The target is an HMG box domain-containing protein from Heteroderinae, possibly a single domain of it.

Target sequence: MSHSTSEYNELDEPKPAQTSFFLWMNENREKFYEPGMTQADVAKAAGAEWRRMPESEKAKWGQKSAEDKERFAQELSEQRERQHEAE

Starting minibinder sequence: DVVIVVDEDDEDDVEIFVDAVMFIIENSTTMTTTSIRSMTSTITKLLRKNKNKRIRRSARYVLRRLRRLLRRQ

This is the structural model for those sequences.
């Protein structure tokens, strides 16, 4: 006896764990905005600053990234449970 | 449309680039087809070369987002 539906949500994929850089960039993006800048310009400026930052400064964002890894792990577990139940 | 240059052999630069593309996707209200195509081409190229599992996972996620945006153009 086959299951009733094979329709899957192709967007039922959790966003990957965010890196220290990504979290820092989002928190600090306002400092990079200037009139006429695109989001690409902002990201470029943020990347340049991140490359210059000492490792001690970057490490502070490592804890925030670790917390997001827990979010990703939880969401991935829930996705797998939904897929198991739908089988 | 300003293209972000990436050193494909520098793992930190590649990770920064992938994150920059995700930031652009999440925060731009409009993007040109040329910009979307340029980022898509670069991400595809990085996936062919880079072996880091974390970077590859993020790059694939970003690539799916970019491909969906192209379909909406």
């Amino acid at each position: 006896m086959s299951h009733s539906t094979s329709e899957y949500n192709e967007l039922d994929e959790p966003k990957p764990a965010q890196t220290s850089f990504f979290l820092w960039m989002n928190e600090n993006r306002e400092k990079f905005y200037e009139p006429g800048m695109t989001q690409a310009d902002v990201a470029k400026a943020a990347g340049a600053e991140w490359r210059r930052m000492p490792e001690s400064e970057k490490a502070k964002w490592g804890q925030k990234s670790a917390e997001d890894k827990e979010r990703f792990a939880q969401e991935l577990s829930e996705q797998r449970e939904r897929q198991h139940e739908a089988e | 449309d300003v293209v972000i240059v990436v050193d494909e052999d520098d793992e930190d630069d590649v990770e920064i680039f992938v994150d920059a593309v995700m930031f652009i996707i999440e925060n731009s209200t409009t993007m040109t087809t040329t910009s979307i195509r340029s980022m898509t081409s670069t991400i595809t190229k990085l996936l062919r070369k880079n072996k880091n599992k974390r970077i590859r996972r993020s790059a694939r996620y970003v690539l799916r987002r970019l491909r969906r945006l192209l379909r909406r153009q």

All structures and binding outcomes here are computed predictions rather than measurements.

## Val2 and Glu15

Binder Val2 to Tyr is paired with Glu15 to His. Val2, in a loop, only grazes target Ala40, while Glu15 in helix 1 rests against target Thr19. The variant is expected to be a weaker binder than the starting design, which remains the parent sequence. Tyr2 packs against Ala40 and His15 adds a hydrogen bond to Thr19, so the local contacts do not explain the decline. Elsewhere, binder Phe23 loses target Gln39, which may contribute.

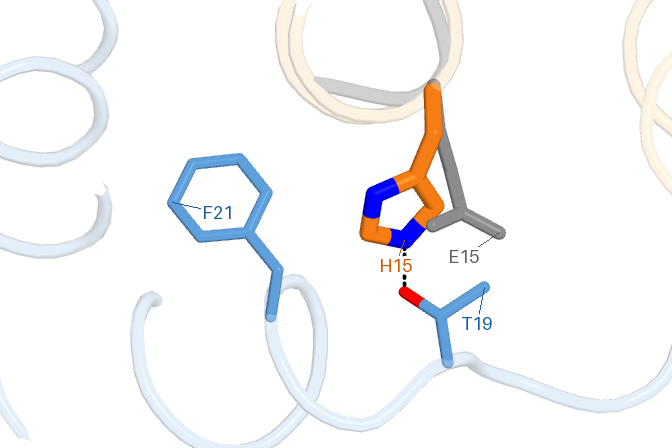
Glu15 to His beside target Thr19 and Phe21, with the old side chain gray, the new one orange and target residues blue. In every panel, a dashed line is a polar contact in that particular model; the text goes by what most predictions agree on, which may be fewer bonds.

## Asp19 and Ile24

Binder helix 1 takes Asp19 to Ser and Ile24 to Gln. Asp19 hydrogen-bonds to target Thr19 and lies against Phe21 and Phe22; Ile24 contacts target Gln39 and Ala40. The pair is predicted to impair binding severely. No reliable bound structure emerges, so the new contacts are unknown and neither substitution can be singled out.

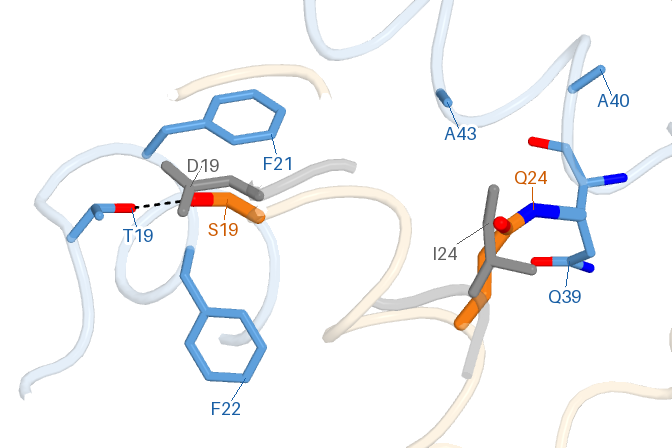
Asp19 to Ser and Ile24 to Gln, with target Thr19, Phe21, Phe22, Gln39 and Ala40.

## Ile16 and Phe23

This variant combines Ile16 to Val and Phe23 to Leu in binder helix 1. Ile16 touches target Phe21, Trp50 and Arg51, and Phe23 spans target Met25, Asn26, Arg29, Gln39 and Val42. A much weaker binder is expected. Val16 keeps only Phe21, while Leu23 settles against target Phe22, Met25 and Asn26. Both replacements are still hydrophobic, but probably too small to cover the same surface.

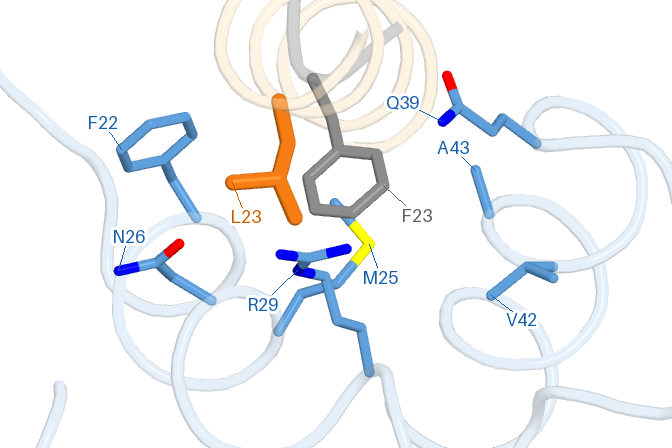
Phe23 to Leu among target Phe22, Met25, Asn26, Arg29, Gln39 and Val42.

## Met22 and Phe23

Here binder Phe23 to Leu comes with Met22 to Phe. Met22 lies against target Lys15 and Phe22, next to the Phe23 ring that reaches from target Met25 to Val42. These substitutions are predicted to impair binding greatly. The new phenylalanine meets target Pro16 and Phe22, but Leu23 again misses Gln39 and Val42. Binder Ile16 also loses target Trp50, and binder Ile24 loses target Ala40, suggesting that helix 1 sits differently.

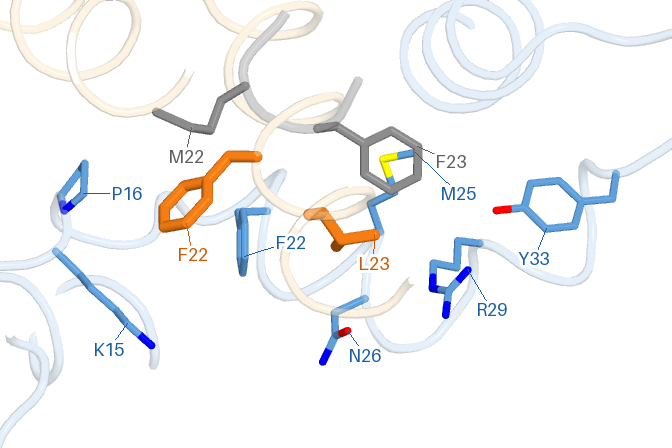
Phe23 to Leu and Met22 to Phe, with target Lys15, Pro16, Phe22, Met25, Asn26 and Arg29.

## Glu15 and Ile24

Binder Glu15 to His and Ile24 to Thr replace side chains that touch target Thr19 and the target's Gln39 and Ala40, respectively. The result is expected to be a weaker binder than the parent sequence. His15 again hydrogen-bonds to Thr19, but the smaller, more polar Thr24 holds only Ala40, and binder Phe23 also leaves Gln39. Looser packing there is a plausible cause.

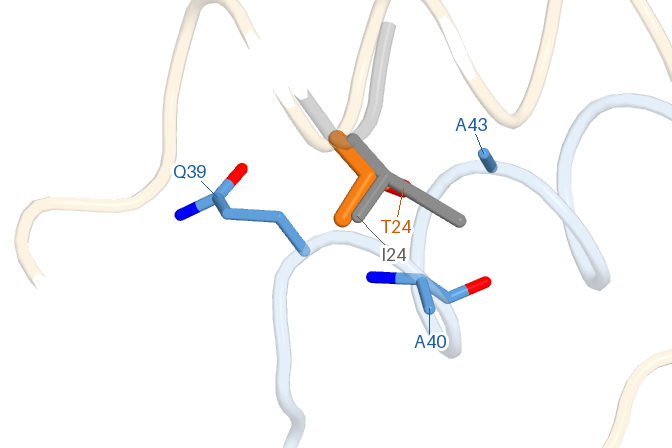
Ile24 to Thr near target Gln39, Ala40 and Ala43.

## Asp19 and Phe23

The binder substitutions are Asp19 to Ala and Phe23 to Ile. Asp19 supplies a hydrogen bond to target Thr19, and Phe23 covers the patch around target Met25, Arg29 and Val42. This variant is expected to be a far weaker binder. Ala19 still touches target Phe21 and Phe22, but its methyl group cannot hydrogen-bond. Ile23, like leucine, shifts toward target Phe22 and misses Gln39 and Val42. A branched chain seems a poor stand-in for the flat ring, though either substitution could be responsible.

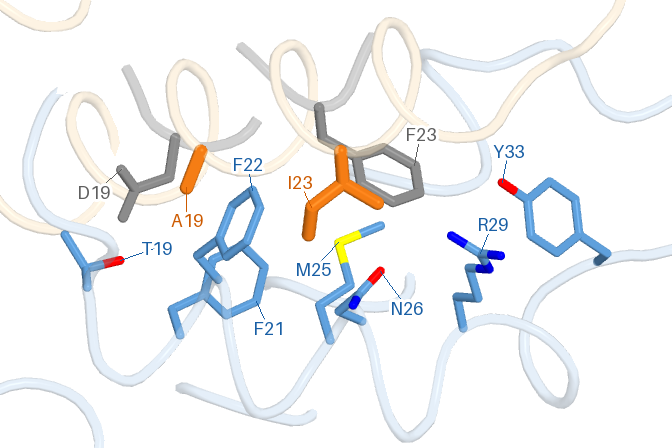
Phe23 to Ile and Asp19 to Ala, with target Thr19, Phe21, Phe22, Met25, Asn26 and Arg29.

## Glu15 and Arg68

Binder Glu15 to Leu accompanies Arg68 to Ile. Glu15 contacts target Thr19, and Arg68 in helix 3 leans on target Leu11. Together they are predicted to impair binding. Leu15 finds no lasting partner, Ile68 only brushes target Glu10 and Leu11, and binder Phe23 loses target Gln39. Added hydrophobicity probably offers little where the side chains have so little to pack against.

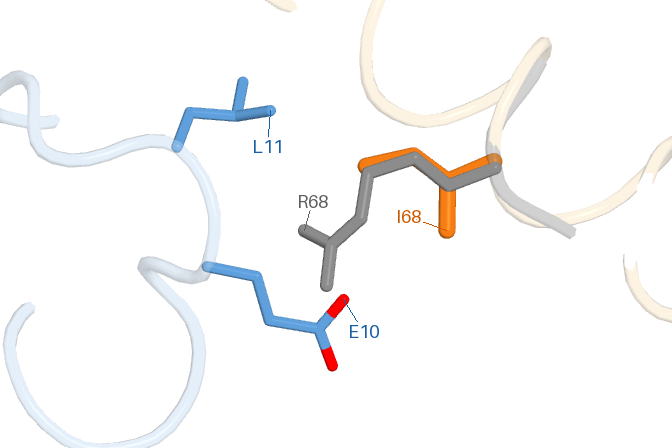
Arg68 to Ile near target Glu10 and Leu11.

## Asp13 and Ile16

Binder helix 1 receives Asp13 to Trp and Ile16 to Glu. Asp13 forms a salt bridge with target Arg51, and Ile16 nestles against target Phe21, Trp50 and Arg51. The combination is predicted to impair binding sharply. Trp13 lies against Arg51, and Glu16 takes over the salt bridge but loses Trp50. The relocated bridge may not repay the cost of stripping water from a carboxylate beside aromatic Phe21.

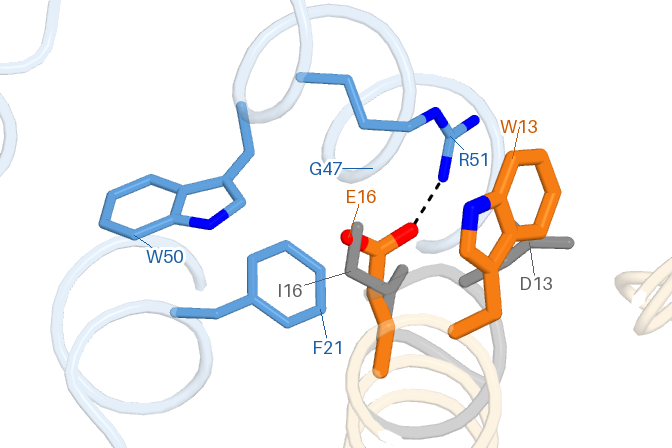
Ile16 to Glu and Asp13 to Trp, with target Phe21, Gly47, Trp50 and Arg51.

## Arg57 and Tyr61

In binder helix 3, the substitutions are Arg57 to Leu and Tyr61 to Arg. Arg57 contacts target Pro16 and Phe72, while Tyr61 covers target Glu13, Lys15 and Pro16. The variant is expected to be a much weaker binder. Leu57 retains only Phe72 and Arg61 only Pro16, and binder Met22 and Ile16 lose contacts too. Aromatic rings pack well against proline, so Tyr61, together with the long Arg57, may help seat the whole binder against this target loop.

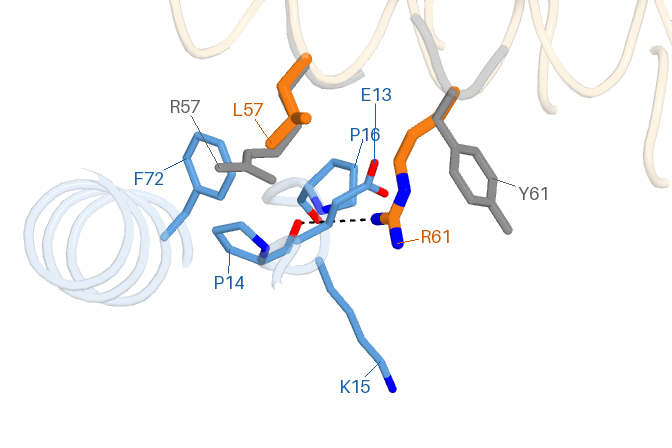
Tyr61 to Arg and Arg57 to Leu, with the old binder laid onto the new pose beside target Glu13, Lys15, Pro16 and Phe72.

## Arg64 and Arg68

Further along binder helix 3 come Arg64 to Ile and Arg68 to Leu. Arg64 makes a salt bridge with target Glu13, and Arg68 touches target Leu11. The changes are predicted to impair binding. Ile64 and binder Tyr61 now contact Leu11, Leu68 has no stable partner, and binder Phe23 loses target Gln39. This acidic stretch of the target likely suits positive side chains better than aliphatic ones.

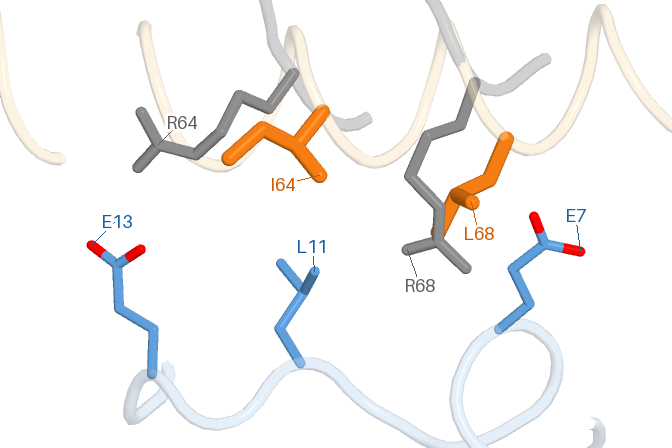
Arg64 to Ile and Arg68 to Leu, with target Glu7, Leu11 and Glu13.

## Glu15 and Ser58

Binder Glu15 to Ser is paired with Ser58 to Arg. Glu15 rests on target Thr19, while Ser58 in helix 3 scarcely reaches target Pro16. This variant is expected to be a stronger binder and becomes the parent sequence. Ser15 makes only faint contact with Thr19, but Arg58 extends across both Pro16 and Thr19. The long arginine plausibly fills unused space, and the small serine may leave room for it, although their effects cannot be separated.

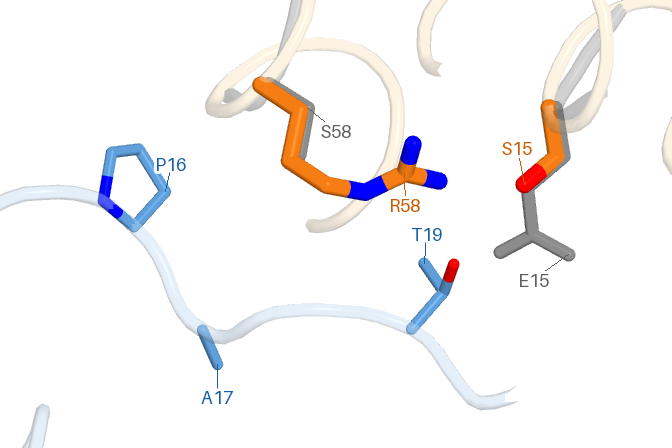
Ser58 to Arg and Glu15 to Ser, with target Pro16, Ala17 and Thr19.

## Ile16 and Ala20

Binder helix 1 takes Ile16 to Met and Ala20 to Lys. Ile16 contacts target Phe21, Trp50 and Arg51, and Ala20 just skims target Phe21 and Ala43. The pair is predicted to improve binding, and both substitutions join the parent sequence. Met16 keeps the isoleucine's partners and adds target Gly47, while Lys20 packs against Phe21 and Ala43. Elsewhere, the backbone of binder Val3 hydrogen-bonds to target Lys44, and binder Asp10 gains a salt bridge with Arg51. Longer, flexible side chains probably fill this surface more completely.

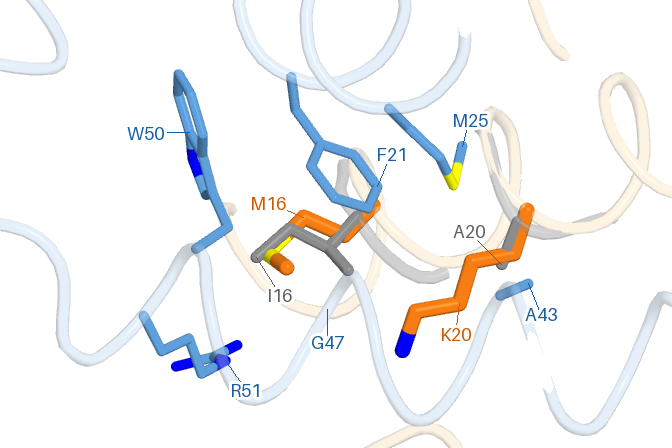
Ile16 to Met and Ala20 to Lys, with target Phe21, Ala43, Gly47, Trp50 and Arg51.

## Met22 and Arg57

This variant carries binder Met22 to Gln and Arg57 to Glu. In the parent sequence, Met22 touches target Phe22, and Arg57 touches target Pro16 and Phe72. Predicted binding is about the same, and neither substitution is kept. Gln22 holds Phe22 and adds a hydrogen bond to target Gln18, whereas Glu57 only grazes the arginine's partners. A gain may offset a loss, or both positions may be tolerant.

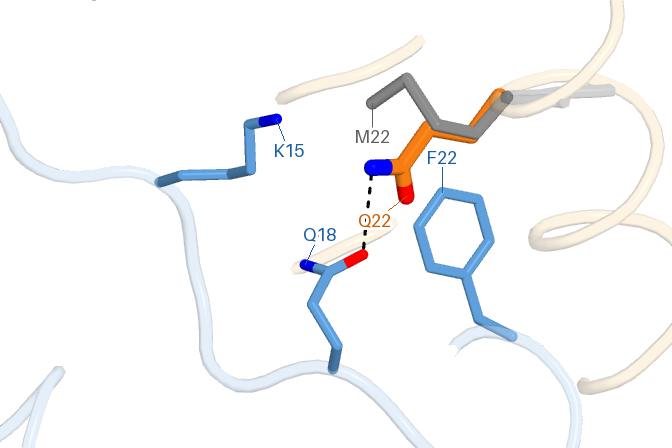
Met22 to Gln beside target Lys15, Gln18 and Phe22.

## Met22 and Asn27

Met22 to Trp and Asn27 to Leu both fall in binder helix 1. Met22 contacts target Phe22, while Asn27 hydrogen-bonds to target Arg29 and touches Gln39. A weaker binder than the parent sequence is expected. Trp22 spreads over target Lys15, Pro16, Gln18 and Phe22, and Leu27 touches Arg29 and Gln39 without the hydrogen bond. Binder Asp10 and Glu26 also lose their salt bridges. The extra packing apparently fails to make up for the lost polar interactions.

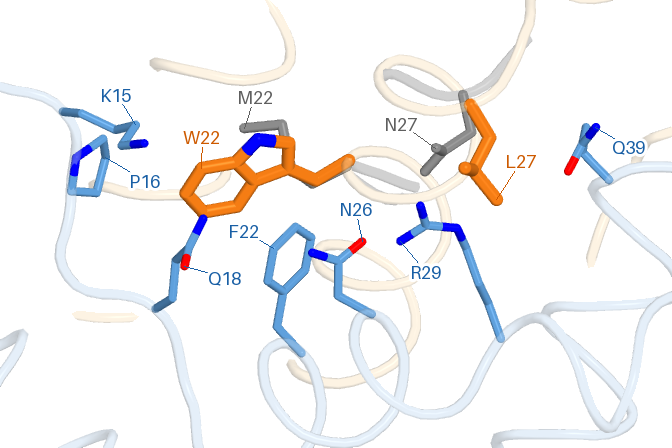
Met22 to Trp and Asn27 to Leu, with target Lys15, Pro16, Gln18, Phe22, Arg29 and Gln39.

## Val2 and Glu26

Binder Val2 to Pro comes with Glu26 to Leu. Val2 now packs against target Ala40, and Glu26 in helix 1 forms a salt bridge with target Lys15. Binding is predicted to be essentially unchanged, so the parent sequence stays. Pro2 has no persistent contact, and Leu26 only brushes target Phe22. The lost interactions seem to contribute little, perhaps because water competes for the salt bridge.

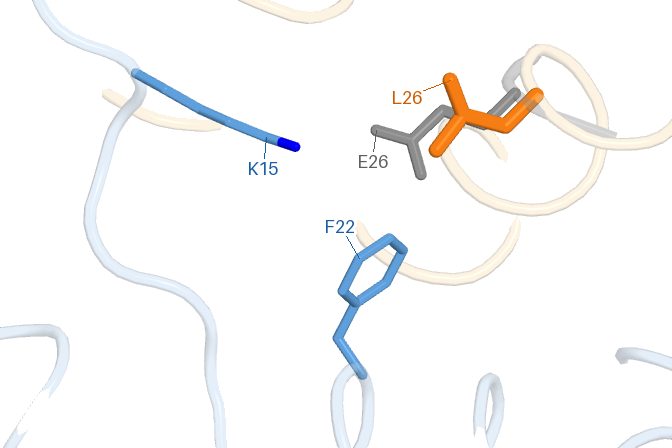
Glu26 to Leu near target Lys15 and Phe22.

## Val3 and Asp10

Val3 to Ile and Asp10 to Asn alter binder loop positions. The Val3 backbone hydrogen-bonds to target Lys44, and Asp10 pairs with target Arg51. The variant is expected to bind about as well as the parent sequence and is not carried forward. Neither new residue keeps a steady hold on the target, which suggests that both interactions are dispensable.

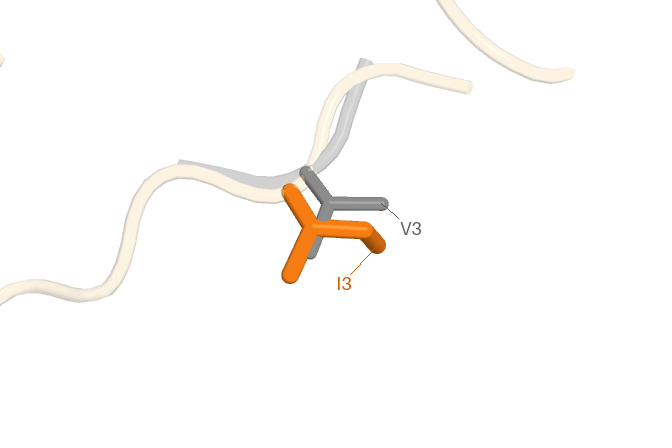
Val3 to Ile, with no target residue close enough to be drawn.

## What the predictions favor

The best design overall carries Glu15 to Ser, Ile16 to Met, Ala20 to Lys and Ser58 to Arg, and is expected to be a stronger binder than the starting design.

Final sequence: DVVIVVDEDDEDDVSMFVDKVMFIIENSTTMTTTSIRSMTSTITKLLRKNKNKRIRRRARYVLRRLRRLLRRQ

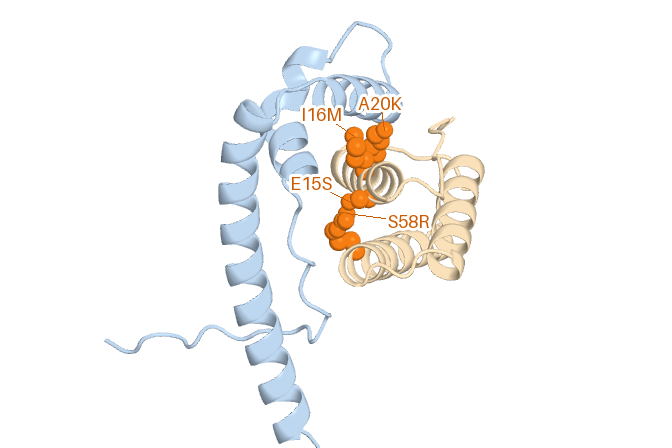
The final complex, with the target pale blue, the binder pale orange and side chains that differ from the start as orange spheres.

Because substitutions come in pairs, preferences at single positions are inferences. On binder helix 1, the predictions favor a long hydrophobic residue at 16 against target Phe21 and Trp50, a side chain at 20 long enough to pack against target Ala43, an aromatic ring at 23 reaching target Gln39 and Val42, and isoleucine at 24. They also favor keeping the hydrogen bonds from binder Asp19 and Asn27 to target Thr19 and Arg29.

On binder helix 3, they favor Tyr61 and Arg58 against the target's Pro16 loop, with a small residue at binder position 15 in helix 1, and Arg64 opposite target Glu13. Binder positions 2, 3, 10 and 26 look tolerant. The changes to avoid are shrinking or charging position 16, placing a bulky aromatic at 22, removing the ring at 23 or 61, and making 19, 27, 64 or 68 aliphatic.